Engineer: The target is the protein ApaG from Gammaproteobacteria: MNTAQLKLQQSIEVKVQPRYLPEHSNEELAEYTFAYTVRIANNSEQSVQLLARHWIITDGNNTIREVEGEGVVGQQPDIMPGESYSYSSGAILSTKTGTMEGSYKMRSFEGVDFNAIIEPFGLVHPNSLQ

The starting nanobody, numbered sequentially along its chain, is: QVQLVETGGGLVQAGGSLRLSCATSGFTLSLYNGGWYRQAPGKERELVASIQFDGITNYADSVKGRFTISRDNAKNTISLEMNSLKPDDTAVYYCNIAYIFSPGKDNWGQGTQVTVSS

Co-folded model of the target and the binder:
Amino acid sequence: MNTAQLKLQQSIEVKVQPRYLPEHSNEELAEYTFAYTVRIANNSEQSVQLLARHWIITDGNNTIREVEGEGVVGQQPDIMPGESYSYSSGAILSTKTGTMEGSYKMRSFEGVDFNAIIEPFGLVHPNSLQ
Amino acid sequence: QVQLVETGGGLVQAGGSLRLSCATSGFTLSLYNGGWYRQAPGKERELVASIQFDGITNYADSVKGRFTISRDNAKNTISLEMNSLKPDDTAVYYCNIAYIFSPGKDNWGQGTQVTVSS
């Protein structure tokens, strides 16, 4: 990773707010549904485009799944300097707890490809906090 | 089986308003992302507005401030309120929905024509 890529990576802030969806879960079948809202803030001086996502999902039994795909929610948004893009999606776990982490593949309008990092966050069923 | 029916298109004078509605059936809309796309003759289909299952919206720059997307999960509808219409808004408008756990498997309506005369 070169200096221009590192500078761009460090200028993209990714914040995630997860939540449990009891009305879309089935505890008898061990299907625990979570939503998460992602905010991607561009603190660089260049416009950037989100091209692809890579998710690493680890459940409470340490089973790892990876999800890769173009865009997010059917979009490859452009994010102007000083602006942010927000979207929501979901994950189904077979356990009451787990984690998600990963990256977004990005491209600056000057043509530099880089990754925006998604720091690990927890997916936690409310009863697991007791 | 997912079904989508668009209504509310028609002929309108520049500066006028229309409200498009997308009625969905065969499922519960609550975990679906939705959107409105449009396609003018000889052009590619383009996103106009999107609305996530939890209400987060996004708009094309060309329609910001003039169009408002909304959803009503109890009525299984996704609507597009279009104000200050311009001749350049003339297109077939399509409703789109996608289940959040089946990315890339979109469901499209048949389309409704919007014609804006000068």

The structures and binding effects here are model predictions, so experiments might show something different.

The first step is F101Y, in CDR3. Suppose I say it is predicted to impair recognition of the target. True?

Analyst: True, and severely. Binder Phe101 rests against target Thr33, Gly90, Ala91 and Ile92, but with tyrosine no reliable binding arrangement emerges. This largely nonpolar patch may have no room or partner for the added hydroxyl.

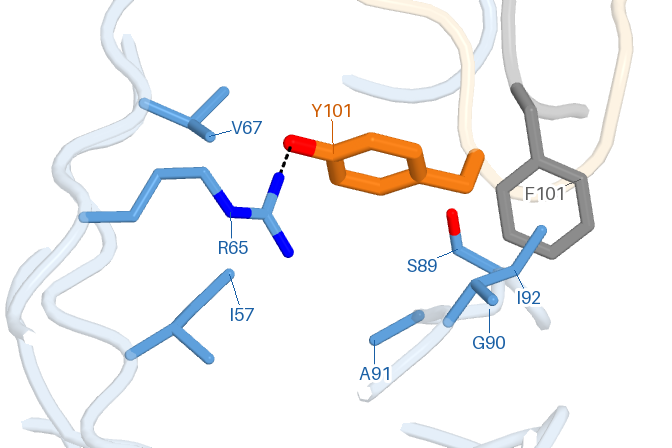
F101Y near target Gly90, Ala91 and Ile92, with the old side chain gray, the new one orange and target residues blue. Throughout, dashed lines are the polar contacts of just the one model drawn; the text follows the consensus of the predictions, so the two can differ.

Engineer: Does G104D, also in CDR3, weaken predicted binding?

Analyst: No, it looks unaffected, and the parent stays. The glycine has no stable contact, and the aspartate only grazes target Arg53. Binder Gln52 gains a hydrogen bond to the backbone of target Ser88 while binder Asp54 loses one to target Thr37, changes that may cancel out.

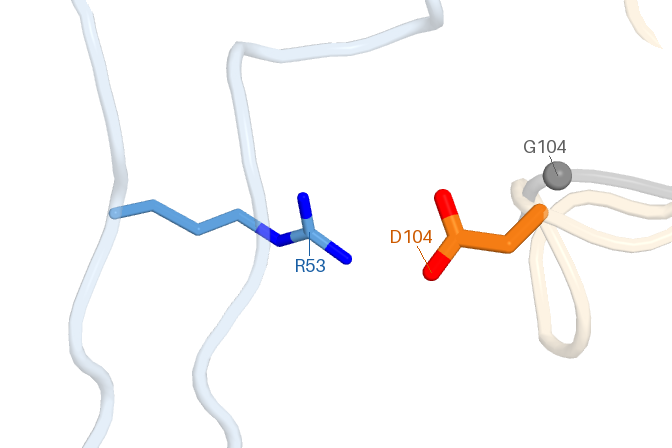
G104D beside target Arg53.

Engineer: What is the net predicted effect of L31Y in CDR1 with N58L in CDR2?

Analyst: A large loss. In the parent, Leu31 lies against target His24 and Asn58 against target Tyr85. The variant cannot be placed with confidence. Extra bulk at 31 or lost polarity at 58 could be responsible, but this step cannot separate them.

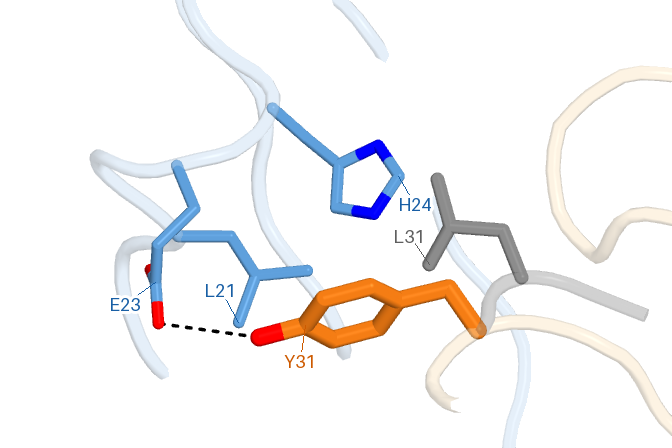
L31Y near target Leu21, Glu23 and His24.

Engineer: Is the target expected to be bound less tightly after Q52T in CDR2 and A98I in CDR3?

Analyst: No, more tightly, so this becomes the parent. Binder Gln52 touches target Val73 and Tyr87, and the shorter threonine keeps Tyr87. Isoleucine brushes target Val73 and Gly74, where alanine has no lasting contact. Binder Asn33 and Ser50 gain hydrogen bonds to the target's Ser88 backbone and Gln75, respectively, although binder Asp54 loses its bond to target Thr37. The surfaces may fit more closely, but neither mutation can take the credit from this step alone.

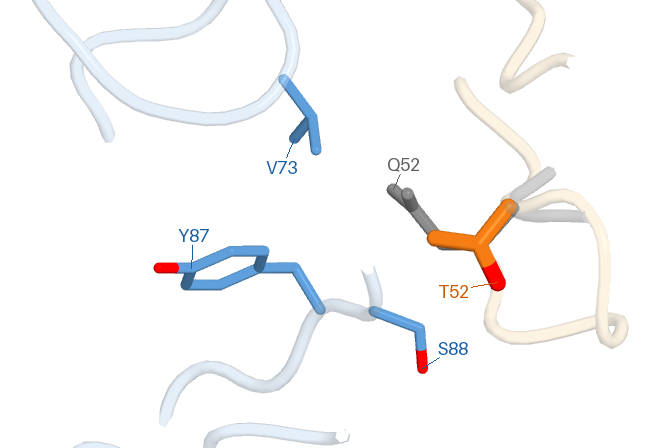
Q52T with target Val73, Tyr87 and Ser88.

Engineer: How would S30R, in CDR1, change the modelled interaction?

Analyst: It would weaken it greatly. The serine skims target His24, and arginine skims both His24 and Glu23 without forming a salt bridge. Such faint contacts do not explain so large a loss.

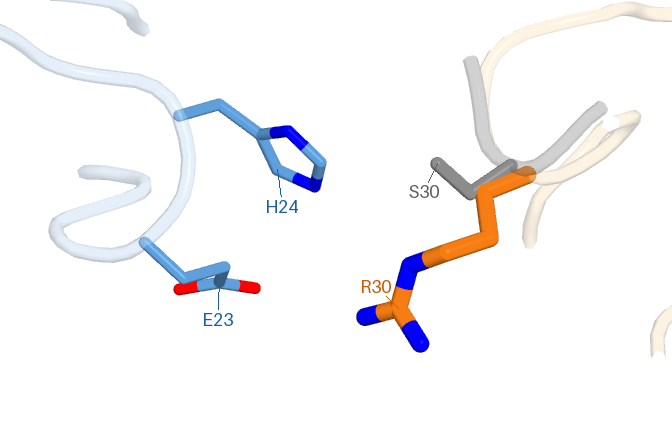
S30R near target Glu23 and His24.

Engineer: Say I claim that D54A in CDR2, together with F101Y, impairs predicted recognition. Is that true?

Analyst: Yes, heavily, and no dependable complex emerges. Alanine cannot make binder Asp54's salt bridge to target Arg19 or its hydrogen bond to target Ser88. Tyrosine again replaces the phenylalanine on the target's Ile92 patch. Since F101Y alone is already damaging in the starting design, the cost of D54A is unclear.

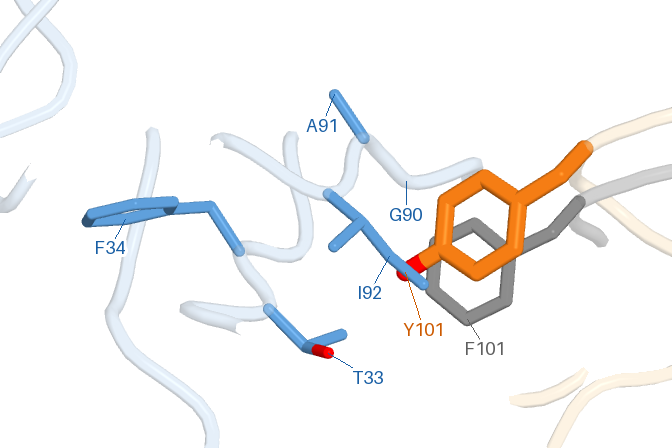
F101Y among target Thr33, Gly90, Ala91 and Ile92.

Engineer: Does P103E, in CDR3, weaken binding in the model?

Analyst: No, it strengthens it, and the parent now carries Glu103. Proline hardly reaches target Arg53. Glutamate lies along that arginine, forms a salt bridge with it and hydrogen-bonds to target Ser89. An acid plausibly suits this positively charged spot, and removing proline also frees the backbone.

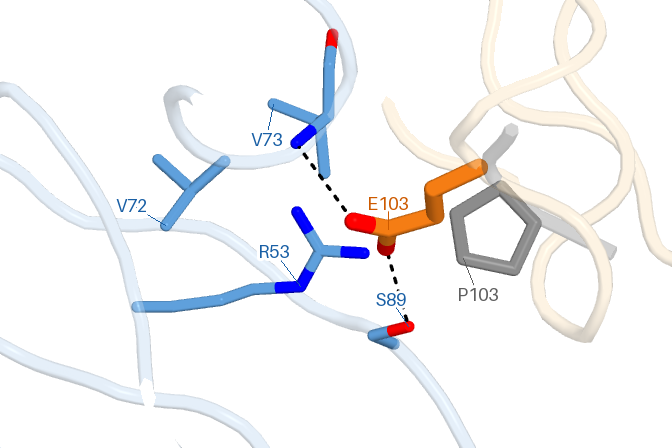
P103E with target Arg53 and Ser89.

Engineer: What net effect is predicted if the parent then takes E103Q?

Analyst: A net loss. Glutamine is similar in size but neutral. It gives up the contacts with target Arg53 and Ser89 and settles against target Val67, which suggests that the charge contributes to glutamate's advantage.

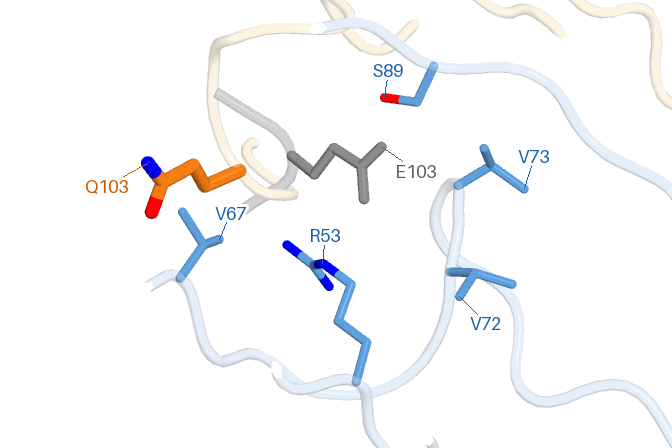
E103Q near target Arg53, Val67 and Ser89.

Engineer: Will the modelled target be held less tightly after L31H?

Analyst: Yes, much less tightly. Histidine keeps leucine's contact with target His24 and adds a hydrogen bond to it, while binder Ile100 gains a backbone bond to target Gly90. However, binder Glu103 loses its packing and salt bridge with target Arg53, and binder Ile56 leaves target Tyr87. A polar ring here may disturb the wider fit.

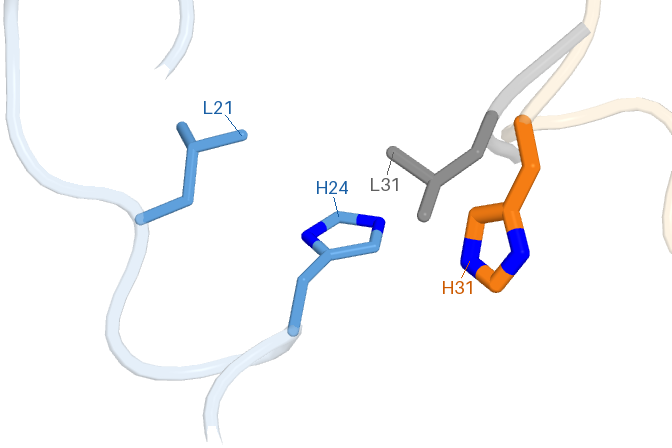
L31H beside target Leu21 and His24.

Engineer: How is D106Q, in CDR3, expected to change the interaction?

Analyst: It should strengthen it, and this becomes the parent. The aspartate has no persistent contact, while glutamine lightly touches target Gly74. Binder Glu103 trades its packing and salt bridge with target Arg53 for a backbone hydrogen bond to that residue and contact with target Val67. The gain may come from the loop resettling, and the salt bridge appears dispensable here.

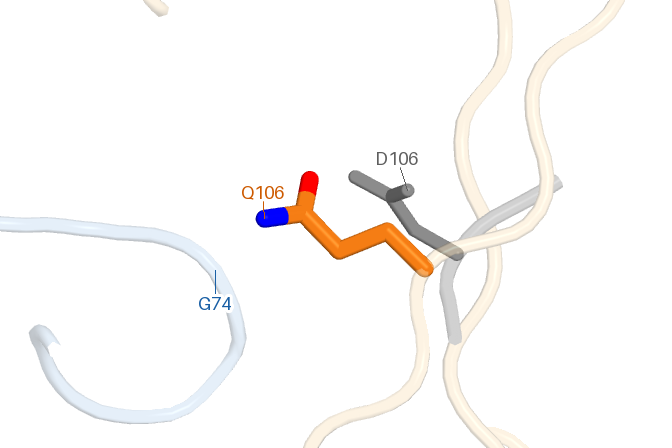
D106Q near target Gly74.

Engineer: True or false: F53Y, in CDR2, impairs predicted recognition.

Analyst: True, by a wide margin. Both rings sit against target Ala35 and Ser88, but with tyrosine the binder shifts. Binder Asp54 loses target Arg19 and Ser88, bonding to Thr37 instead, and binder Leu47 leaves target Gln75. New contacts from binder Leu31 to target Leu21 and binder Thr52 to target Ser86 do not compensate. The hydroxyl probably does not fit the original arrangement.

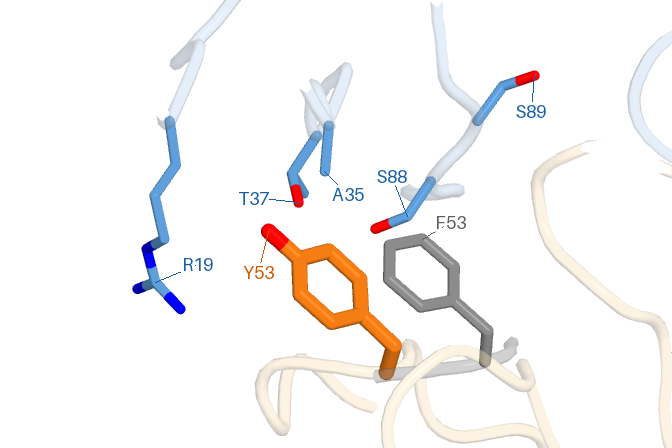
F53Y with target Arg19, Ala35 and Ser88.

Engineer: Does D54E weaken computed binding?

Analyst: Yes, sharply. Glutamate keeps the salt bridge to target Arg19, but hydrogen-bonds to target Thr37 and merely rests against Ser88, which now bonds to binder Thr52. Binder Ile100 also loses its packing on target Gly90. With the charge unchanged, the extra length seems to be the problem.

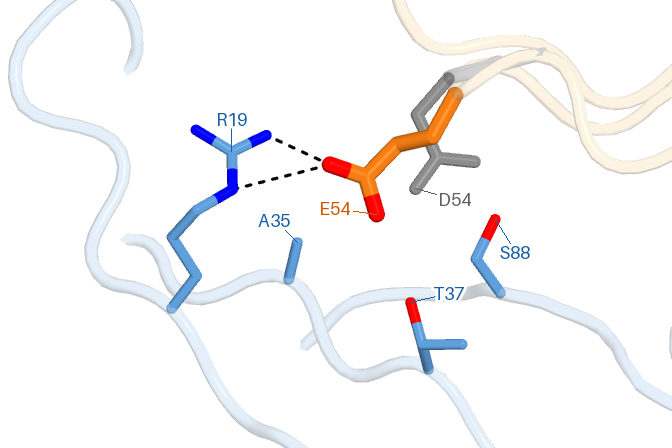
D54E with target Arg19, Thr37 and Ser88.

Engineer: What is the net predicted effect of Q106T?

Analyst: A loss. Threonine lacks glutamine's light contact with target Gly74. Binder Glu103 returns to its salt bridge with target Arg53 and hydrogen bond to Ser89, giving up its backbone bond and target Val67. Glutamine's reach may support a better loop arrangement than the shorter threonine or aspartate allows.

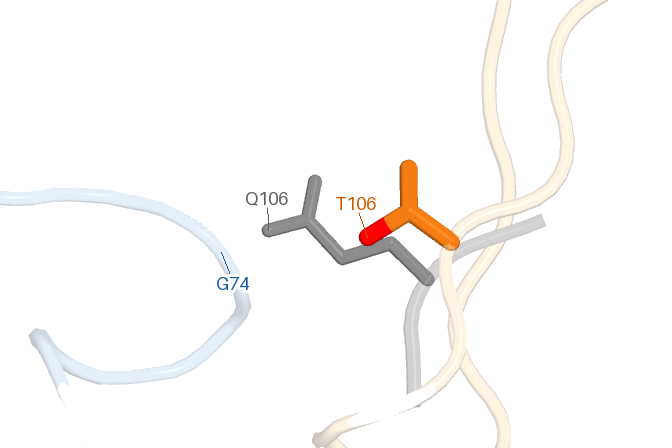
Q106T near target Gly74.

Engineer: Is the target predicted to be bound less tightly after G34A, in CDR1?

Analyst: No, about equally tightly, so the parent is kept. Neither residue makes regular contact with the target, and the added methyl seems to be tolerated.

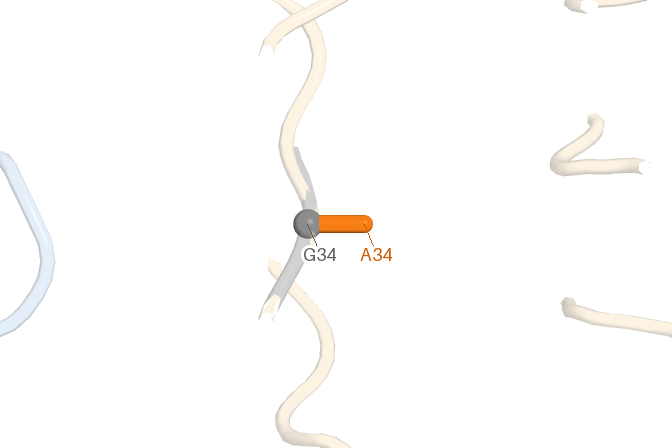
G34A, with no target residue close enough to be drawn.

Engineer: How would the reversion T52Q change the modelled interaction?

Analyst: It would weaken it substantially. Threonine sits against target Tyr87 and Ser88. Glutamine keeps Tyr87 but swaps Ser88 for Val73, and binder Ile100 loses its packing on target Gly90. This isolates position 52 and favors threonine in the current parent, perhaps because a compact side chain lets the surfaces approach.

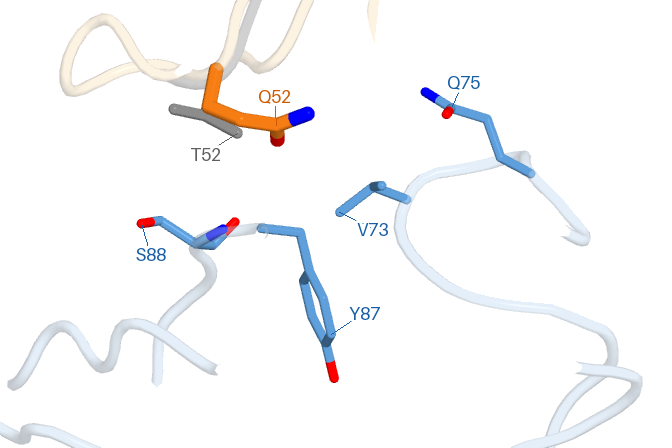
T52Q with target Val73, Tyr87 and Ser88.

Engineer: Would it be true to say that N33E, in CDR1, impairs predicted recognition?

Analyst: It would. Glutamate keeps asparagine's hydrogen bond to the backbone of target Ser88 and also presses against that residue. Binder Thr52 and Asp54 lose Ser88, turning to target Ser86 and Thr37, respectively. Binder Ile56 leaves target Tyr87, though binder Leu31 gains target Leu21. The longer, charged side chain probably crowds its neighbors.

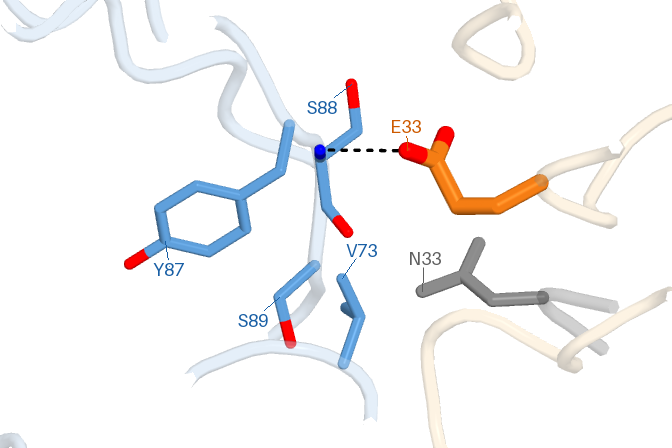
N33E near target Tyr87, Ser88 and Ser89.

Engineer: Does L31Q weaken predicted binding?

Analyst: Yes, though less than histidine does. Glutamine keeps the contact with target His24 and adds a hydrogen bond, but binder Ile100 loses its packing on target Gly90. Both polar replacements gain that bond and fare worse, suggesting that leucine's nonpolar shape matters more.

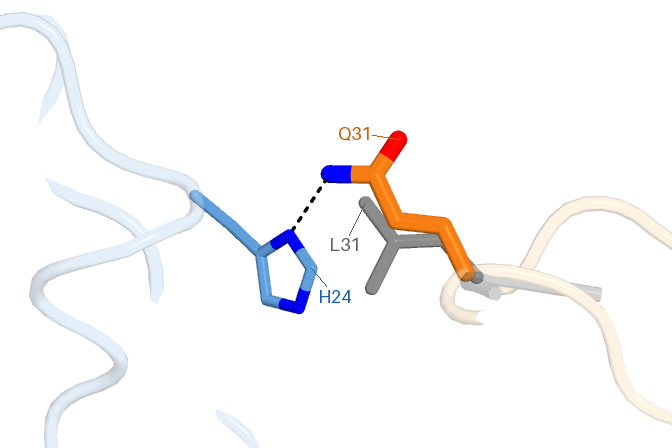
L31Q beside target His24.

Engineer: What net effect is expected from S50V with D54R, both in CDR2?

Analyst: A large loss. Valine touches target Gln75 but cannot make serine's hydrogen bond to it. Arginine lies against target Ala35 and Ser88, replacing aspartate's salt bridge with a positive charge close to target Arg19. Binder Ile100 loses its hold on target Ser89 and Gly90. Repulsion is a plausible cause, but the two mutations' effects are not separated.

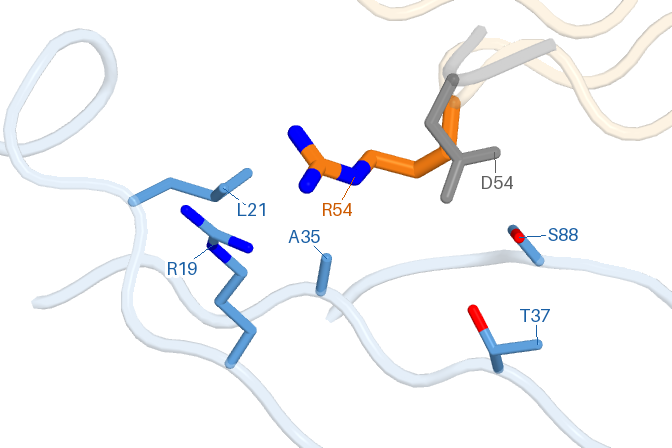
D54R near target Arg19, Ala35 and Ser88.

Engineer: Which design is best overall?

Analyst: The one carrying Q52T, A98I, P103E and D106Q. It has a confidently modelled interface and is predicted to bind far better than the start: QVQLVETGGGLVQAGGSLRLSCATSGFTLSLYNGGWYRQAPGKERELVASITFDGITNYADSVKGRFTISRDNAKNTISLEMNSLKPDDTAVYYCNIIYIFSEGKQNWGQGTQVTVSS

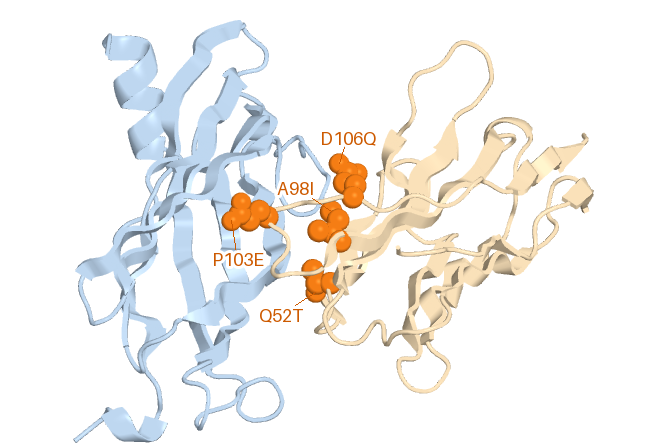
The final complex, with the target pale blue, the binder pale orange and side chains that differ from the start as orange spheres.

Engineer: What does this target want from a binder?

Analyst: The predictions favor a close fit along the target strand from Tyr85 to Ile92. On the binder, that means phenylalanines at 53 and 101, compact Thr52 and Asn33 around target Ser88, and a short acid, Asp54, pairing with target Arg19. Binder Ile56, Asn58 and Ile100 also line this strand, and several weaker variants lose Ile100's packing on target Gly90.

Around that core, the favored design has nonpolar Leu31 against target His24, Ile98 against target Val73 and Ser50 bonding to target Gln75, with framework Tyr37 and Leu47 meeting target Gly74 and Gln75. Glutamate is preferred at binder position 103, near target Arg53, and glutamine at 106.

The predictions disfavor hydroxyls on either phenylalanine, longer side chains at binder positions 33, 52 and 54, arginine at 30 and polar replacements at 31. An added hydrogen bond or salt bridge appears worthwhile only when the rest of the fit is preserved.